The starting design was an 88-residue minibinder set against a FeoA family protein from Desulfosporosinus.

Target sequence: MTILPVPLTTLKLGEKSNVVHLDVKGLLRRRILDLGIVPGTALTCIGKAPAGDPIAYLVRDTVIALRSEDASLIYMNSTLL

Starting binder sequence: MSLKELFEAEEDYRGFVIKLENKNPGFPYYKVLLIDKDGNESEEMFNKLEIYKELLKMVENSDKESIKRFREELKKIIEELEKKYGSQ

Predicted structure:
């Protein structure tokens, strides 16, 4: 069975999964890494704006909200936690 | 500014970061980290009680275990802040 990673934006409200890899570039990548968001890190979708983005994610005691175009560059395990 | 307004803000921001803390010395305000189009960071002042209550509304009806700890901590923080600063 092949498990293909899926974009972070695939997580629905309350769903949780582990980061597989990051395609985000530049200074935003640096901030994400500084927050400890690396392969293996668990992220939970906790909400989204009425327009569909930005989307809020929980990592430990921190909420990071990202536009969908940025969130889609963070790839997650397709198996939920 | 409110969390709703931040979520609905113009395309000047790529994202924002909120840490759950009980010890903000600048109450009732909390500095939210904003991330611009280039990934540069800036800070904006928010009403701490308001922003946490808005977060609670986002998750109050979830039955997911992944959210339960966060919701419980958030409720506790809100109760402490209301007790400390919300009395009339």
């Amino acid at each position: 069975m092949t498990i293909l990673p899926v974009p972070l934006t695939t997580l629905k409200l309350g769903e949780k999964s582990n980061v597989v890899h990051l395609d985000v570039k530049g200074l935003l990548r640096r901030r994400i890494l500084d927050l400890g968001i690396v392969p293996g890190t668990a992220l939970t979708c906790i909400g989204k704006a009425p327009a569909g983005d930005p989307i809020a994610y929980l990592v430990r005691d921190t909420v990071i909200a990202l536009r969908s175009e940025d969130a889609s560059l963070i790839y997650m395990n397709s198996t939920l936690l | 500014m409110s969390l709703k307004e931040l979520f609905e803000a113009e395309e000047d921001y790529r994202g924002f970061v909120i840490k759950l803390e009980n010890k903000n010395p600048g109450f009732p305000y909390y500095k939210v980290l904003l991330i611009d189009k280039d990934g540069n960071e800036s800070e904006e002042m928010f009403n701490k009680l308001e922003i946490y209550k808005e977060l609670l509304k986002m998750v109050e009806n979830s039955d997911k275990e992944s959210i339960k700890r966060f919701r419980e901590e958030l409720k506790k923080i809100i109760e402490e802040l209301e007790k400390k600063y919300g009395s009339q």

The binder's first strand lay alongside a target strand, with backbone hydrogen bonds joining binder R14, F16, I18 and L20 to target R67, A65, V63 and D61, respectively. In the binder's first helix, F7 rested against target A49, P54 and A56, while its second and third helices covered the area around target G14, I46 and L58. All structures and effects on binding described here were computed, and none was tested experimentally.

## Mutant 1: position 19

Changing K to R at position 19, in the binder's first strand, left predicted binding about the same. The lysine had only grazed target D61 and T62, whereas arginine formed a salt bridge with D61. Binder V59 also lost contact with target I46. The new bridge brought no net benefit, and K19 stayed.

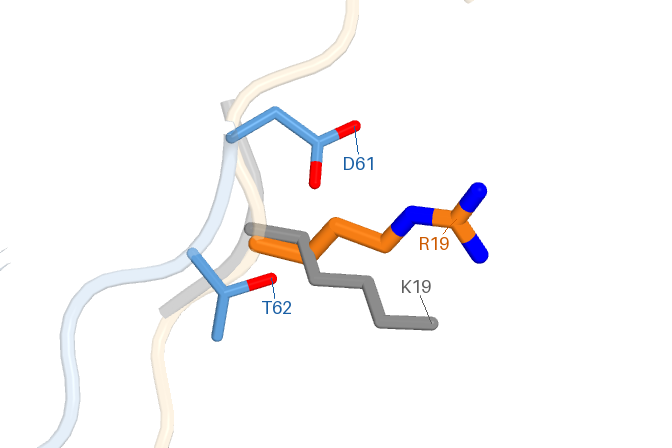
K to R at position 19, with the old side chain in gray, the new one in orange, and target D61 and T62 in blue. In every panel, a dashed line is a polar contact in that particular model; the text goes by what most predictions agree on, which may be fewer bonds.

## Mutant 2: position 62

With S to N at position 62, in a binder loop, the modelled interaction got weaker. Serine had made no steady target contact, while asparagine reached target L13, and binder L55 met target V63. These added contacts did not explain the decline.

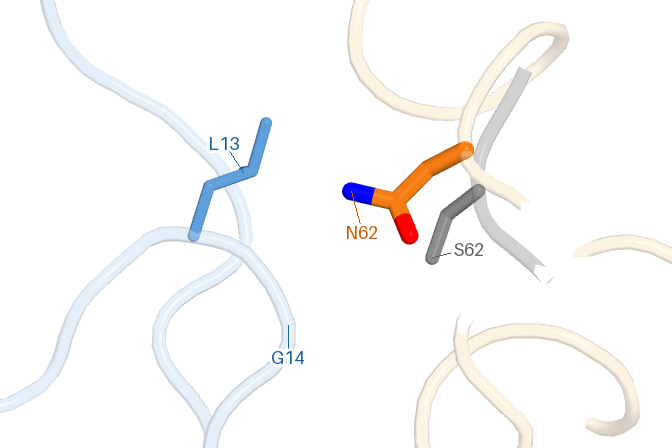
S to N at position 62, beside target L13 and G14.

## Mutant 3: position 13

The edit of Y to F at position 13, just before the binder's first strand, was expected to hurt greatly. Y13 had made a backbone hydrogen bond to target R67, and the mutant could not be placed reliably on the target. Phenylalanine lacks only the hydroxyl, so that group may have helped hold the loop in shape.

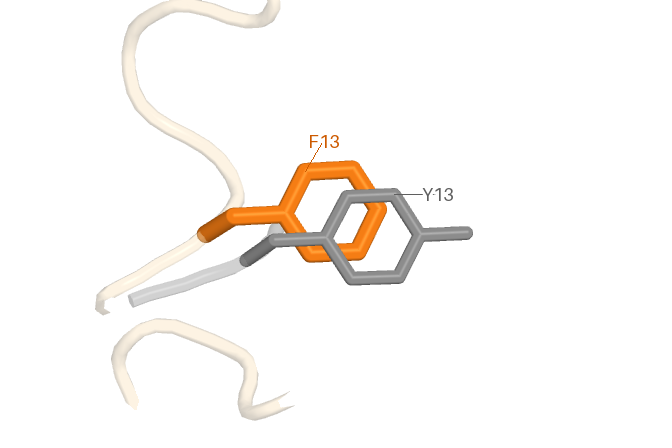
Y to F at position 13, with no target residue near enough to draw.

## Mutant 4: position 69

The mutant with R to Y at position 69, in the binder's third helix, underperformed in silico. Neither residue touched the target steadily. Binder R14 lost its packing against target L28, which suggested an indirect effect.

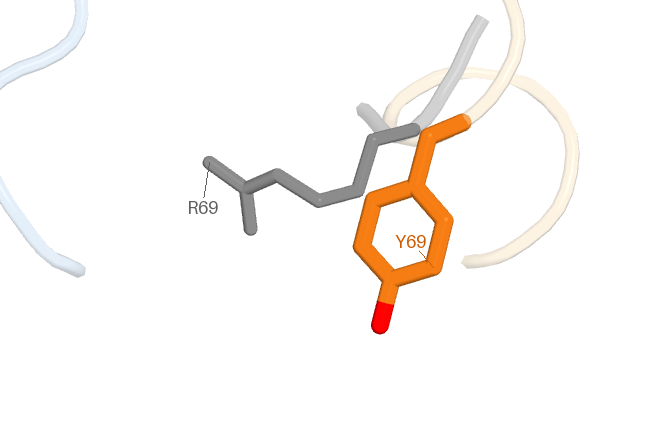
R to Y at position 69, with the old binder laid onto the new pose and no target residue close enough to show.

## Mutant 5: position 64

After K to N at position 64, in a loop, the binder was predicted to bind worse. Both residues lay against target G14, so the contacts offered no explanation.

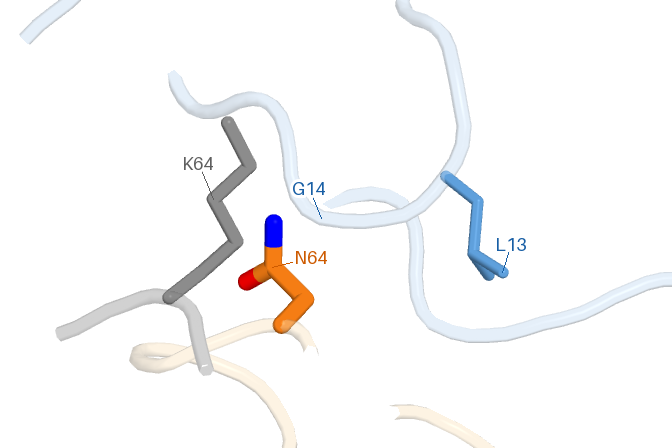
K to N at position 64, near target L13 and G14.

## Mutant 6: position 7

Changing F to E at position 7, in the binder's first helix, made the modelled interaction far weaker. The ring had covered target A49, P54 and A56, and with glutamate no dependable binding arrangement emerged. This nonpolar patch probably could not repay the cost of taking a charged group out of water.

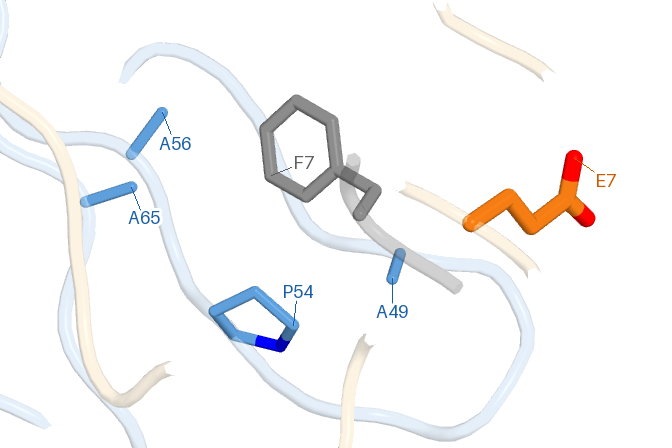
F to E at position 7, with the mutant laid onto the earlier design's pose beside target A49, P54, A56 and A65.

## Mutant 7: position 19

The design with K to E at position 19 was expected to be a weaker binder. Like lysine, glutamate brushed target D61 and T62, and it also skimmed target L35. Repulsion from the negative D61 was a plausible cause, consistent with positive lysine and arginine faring alike here.

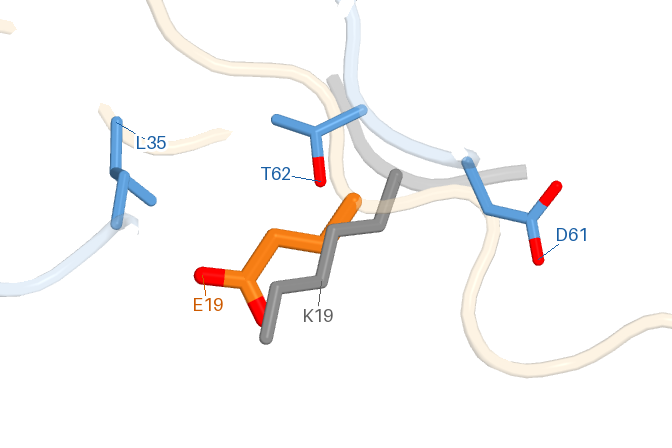
K to E at position 19, with target L35, D61 and T62.

## Mutant 8: position 17

With V to A at position 17, in its first strand, the binder was predicted to bind far worse. Valine had nestled against target L35 and I64, but the mutant had no convincing position on the target. Alanine's methyl group was probably too small to fill that hydrophobic space.

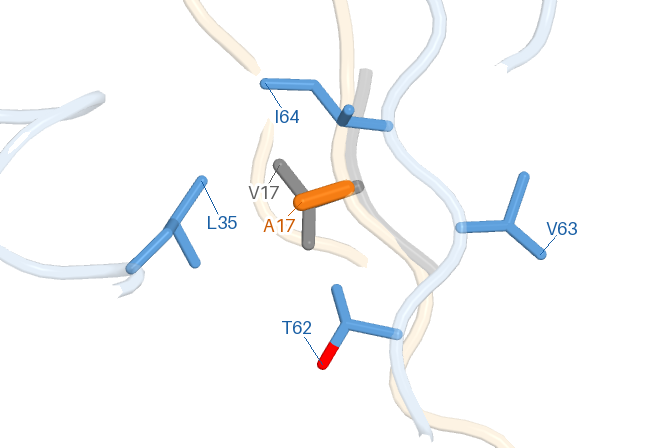
V to A at position 17, among target L35, T62, V63 and I64.

## Mutant 9: position 14

The mutant carrying R to N at position 14, in the binder's first strand, underperformed badly in silico. Besides pairing with the backbone of target R67, arginine had leaned on target L28 and formed a salt bridge with target D70. The mutant's placement was uncertain, perhaps because short, neutral asparagine supplied neither the reach nor the charge.

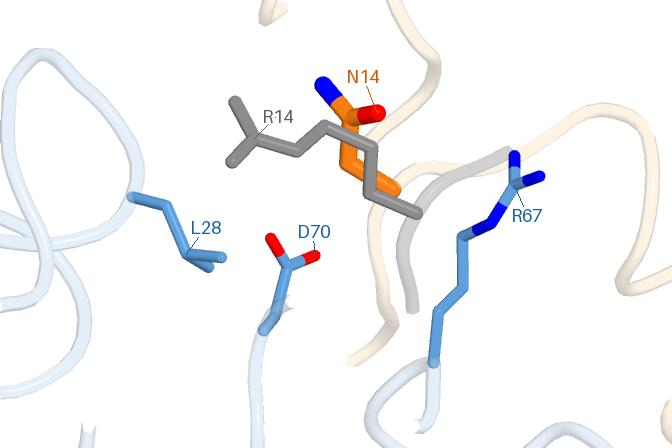
R to N at position 14, with target L28, R67 and D70.

## Mutant 10: position 18

The edit of I to L at position 18, in the same strand, was expected to hurt severely. I18 had paired with the backbone of target V63, and the leucine mutant gave no reliable complex. Isoleucine branches at its beta carbon, which favors strand geometry, so moving the branch may have disturbed the strand or its packing within the binder.

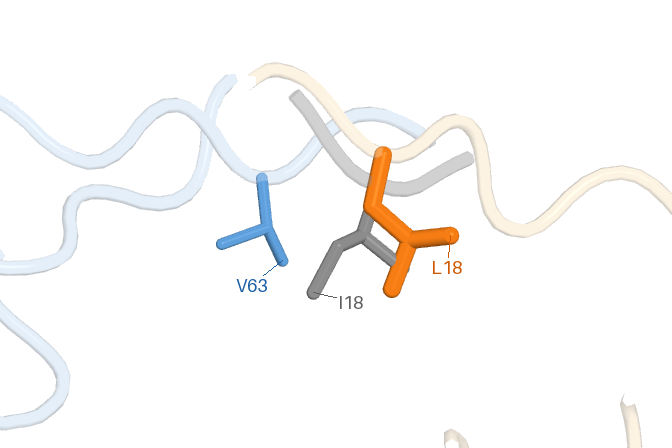
I to L at position 18, next to target V63.

## Mutant 11: position 10

With E to P at position 10, in the loop after the binder's first helix, the modelled interaction got stronger. The backbone hydrogen bond to target R67 remained. Binder A9 gained contact with target P54, as did binder L55 with target V63, while binder F7 drew back from target A49 and P54.

Proline restricts the backbone but can still accept a hydrogen bond through its carbonyl, so it may have steadied a useful loop shape. This mutant replaced the starting design as the best design so far, and P10 was carried forward.

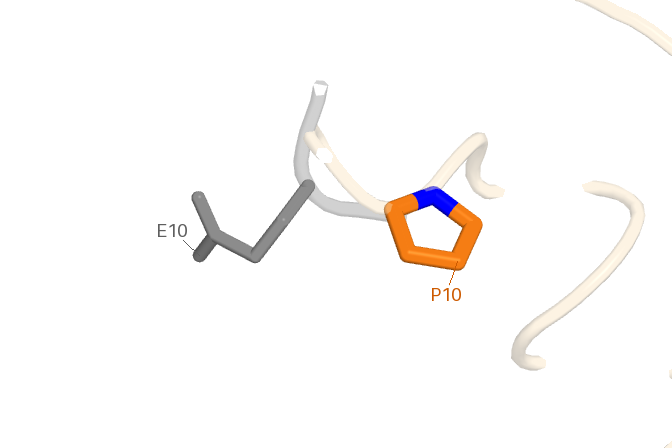
E to P at position 10, with no target residue within drawing range.

## Mutant 12: position 18

Adding I to R at position 18 gave a design predicted to bind far worse than the best design so far. Where isoleucine had supported backbone pairing with target V63, arginine left the binding arrangement unresolved. Together with the leucine result, this suggested a need for isoleucine's particular hydrophobic shape.

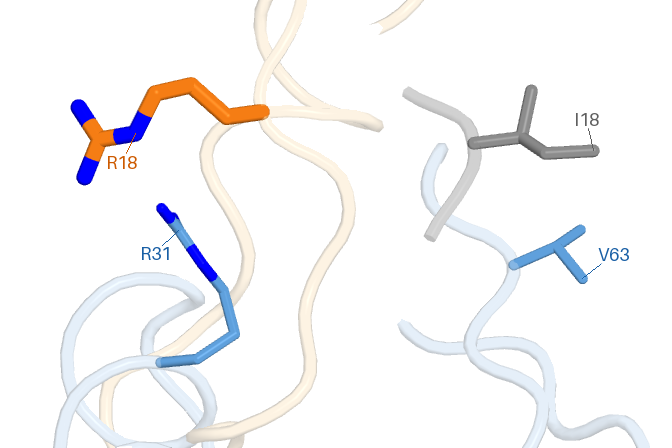
I to R at position 18, with the mutant laid onto the earlier design's pose near target R31 and V63.

## Mutant 13: position 16

Changing F to V at position 16, in the first strand, was expected to give a much weaker binder. F16 had both paired with the backbone of target A65 and packed against it, whereas the mutant could not be positioned with confidence. Valine suits strands well, so losing the broad ring was the likelier problem.

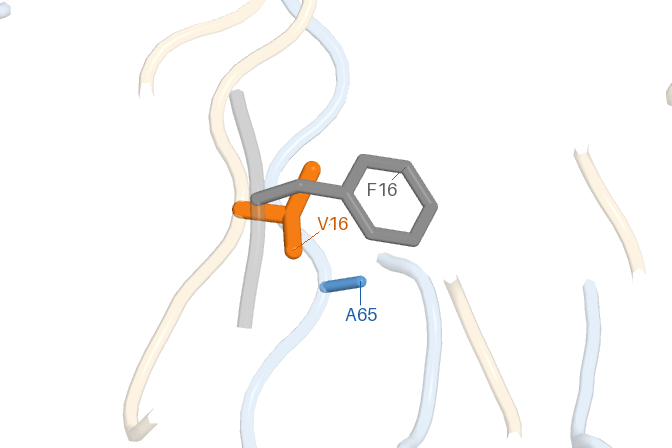
F to V at position 16, beside target A65.

## Mutant 14: position 7

The mutant with F to W at position 7 outperformed the best design so far in silico. With P10 in place, binder F7 had only lightly touched target A49. Tryptophan spread across target G47, K48, A49, P54, I55 and A56. Binder E8 also reached target P50, binder P10 replaced A9 against target P54, and binder K23 formed a salt bridge with target D61.

The larger ring probably covered this mostly nonpolar surface more fully, a reading that also fitted the glutamate result. The design with W7 and P10 became the best design so far.

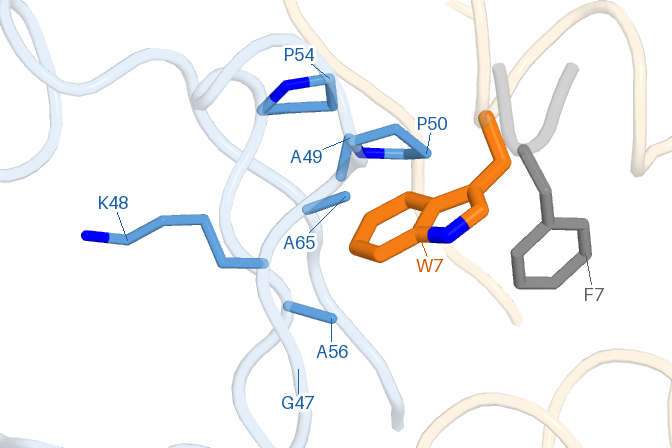
F to W at position 7, with target G47, K48, A49, P50, P54, A56 and A65.

## Mutant 15: position 10

After P to F at position 10, the modelled interaction got much weaker. Phenylalanine kept the contact with target P54 and the backbone hydrogen bond to target R67, and added packing against R67. Other packing appeared elsewhere, but binder K23 lost its bridge to target D61, and binder L55 left target V63. Since proline fared better than both glutamate and phenylalanine, its backbone restraint may have mattered more than extra contact.

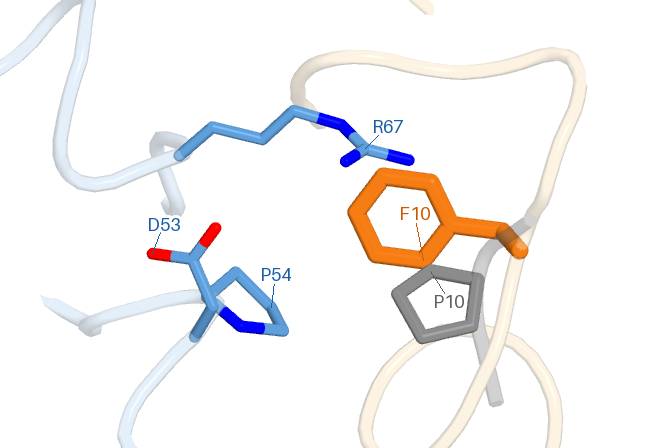
P to F at position 10, near target D53, P54 and R67.

## Mutant 16: position 13

The design with Y to V at position 13 was predicted to bind far worse. The backbone hydrogen bond to target R67 survived, and binder I35 gained contact with target L28. However, binder E8, P10 and K23 lost their contacts with target P50, P54 and D61, respectively. As with phenylalanine, the result suggested that the whole tyrosine helped organize this part of the binder.

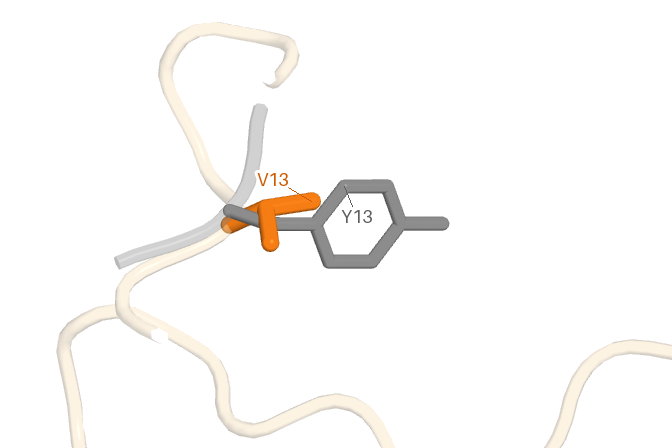
Y to V at position 13, with no target residue close enough to appear.

## Mutant 17: position 14

The edit of R to K at position 14 was expected to make little difference. Lysine kept the backbone pairing with target R67 and the salt bridge with target D70, but packed against R67 instead of target L28 and D70. Set beside the asparagine result, this pointed to a long, positive side chain as the main need. R14 stayed.

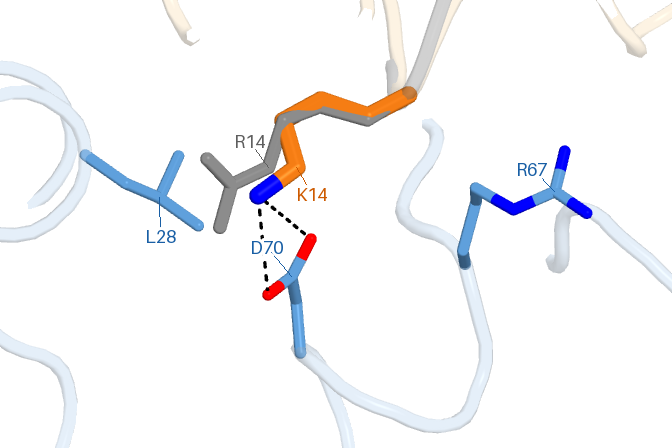
R to K at position 14, alongside target L28, R67 and D70.

## Mutant 18: position 17

With V to D at position 17, the mutant underperformed by a wide margin in silico. Aspartate still touched target L35 and I64 and formed a salt bridge with target R31. Among other shifts, binder E41 lost its own bridge to R31, and binder K23 lost its bridge to target D61. Placing a charge against hydrophobic side chains probably cost more than the new bridge returned.

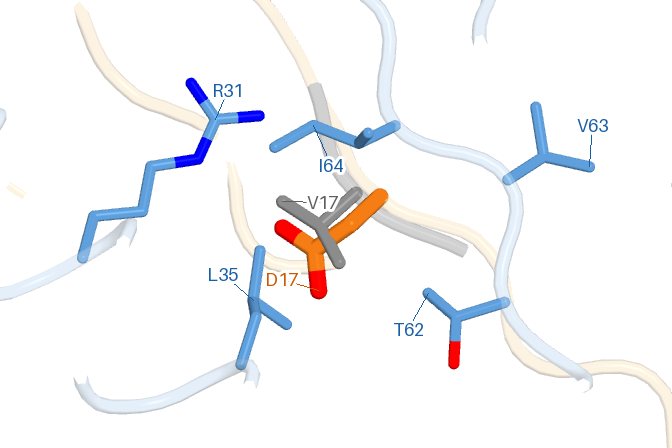
V to D at position 17, with target R31, L35, T62, V63 and I64.

## The final design

The best design overall was mutant 14, which combined E to P at position 10 with F to W at position 7. It was predicted to bind far better than the starting design, and its interface was modelled with confidence.

Final binder sequence: MSLKELWEAPEDYRGFVIKLENKNPGFPYYKVLLIDKDGNESEEMFNKLEIYKELLKMVENSDKESIKRFREELKKIIEELEKKYGSQ

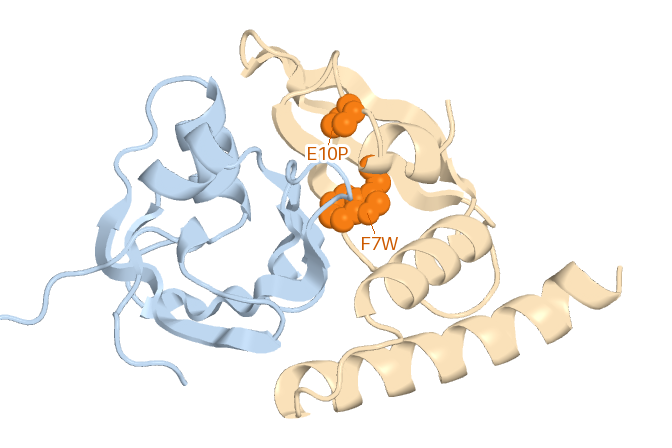
The final complex, with the target in pale blue, the binder in pale orange, and the changed side chains, W7 and P10, as orange spheres.

## What this target wanted from a binder

The predictions favored a binder strand paired with the target backbone from D61 to R67. Along it, they preferred arginine or lysine at position 14 to meet target D70, phenylalanine at 16 over target A65, valine at 17 against target L35 and I64, and isoleucine at 18. Ahead of that strand, they favored a large aromatic ring at binder position 7 over target A49, P54 and A56, with proline at 10 and tyrosine at 13 in the loop that hydrogen-bonded to target R67. Tryptophan at 7 was tried only with that proline present.

The predictions argued against acidic side chains at binder positions 7 and 17, which faced nonpolar surfaces, and at 19, near target D61. They also disfavored shrinking positions 16 and 17, placing phenylalanine at 10, and making even conservative swaps at 13 and 18. The edits tried at 62, 64 and 69 were all expected to hurt, and an added contact or salt bridge was not in itself a sign of better predicted binding.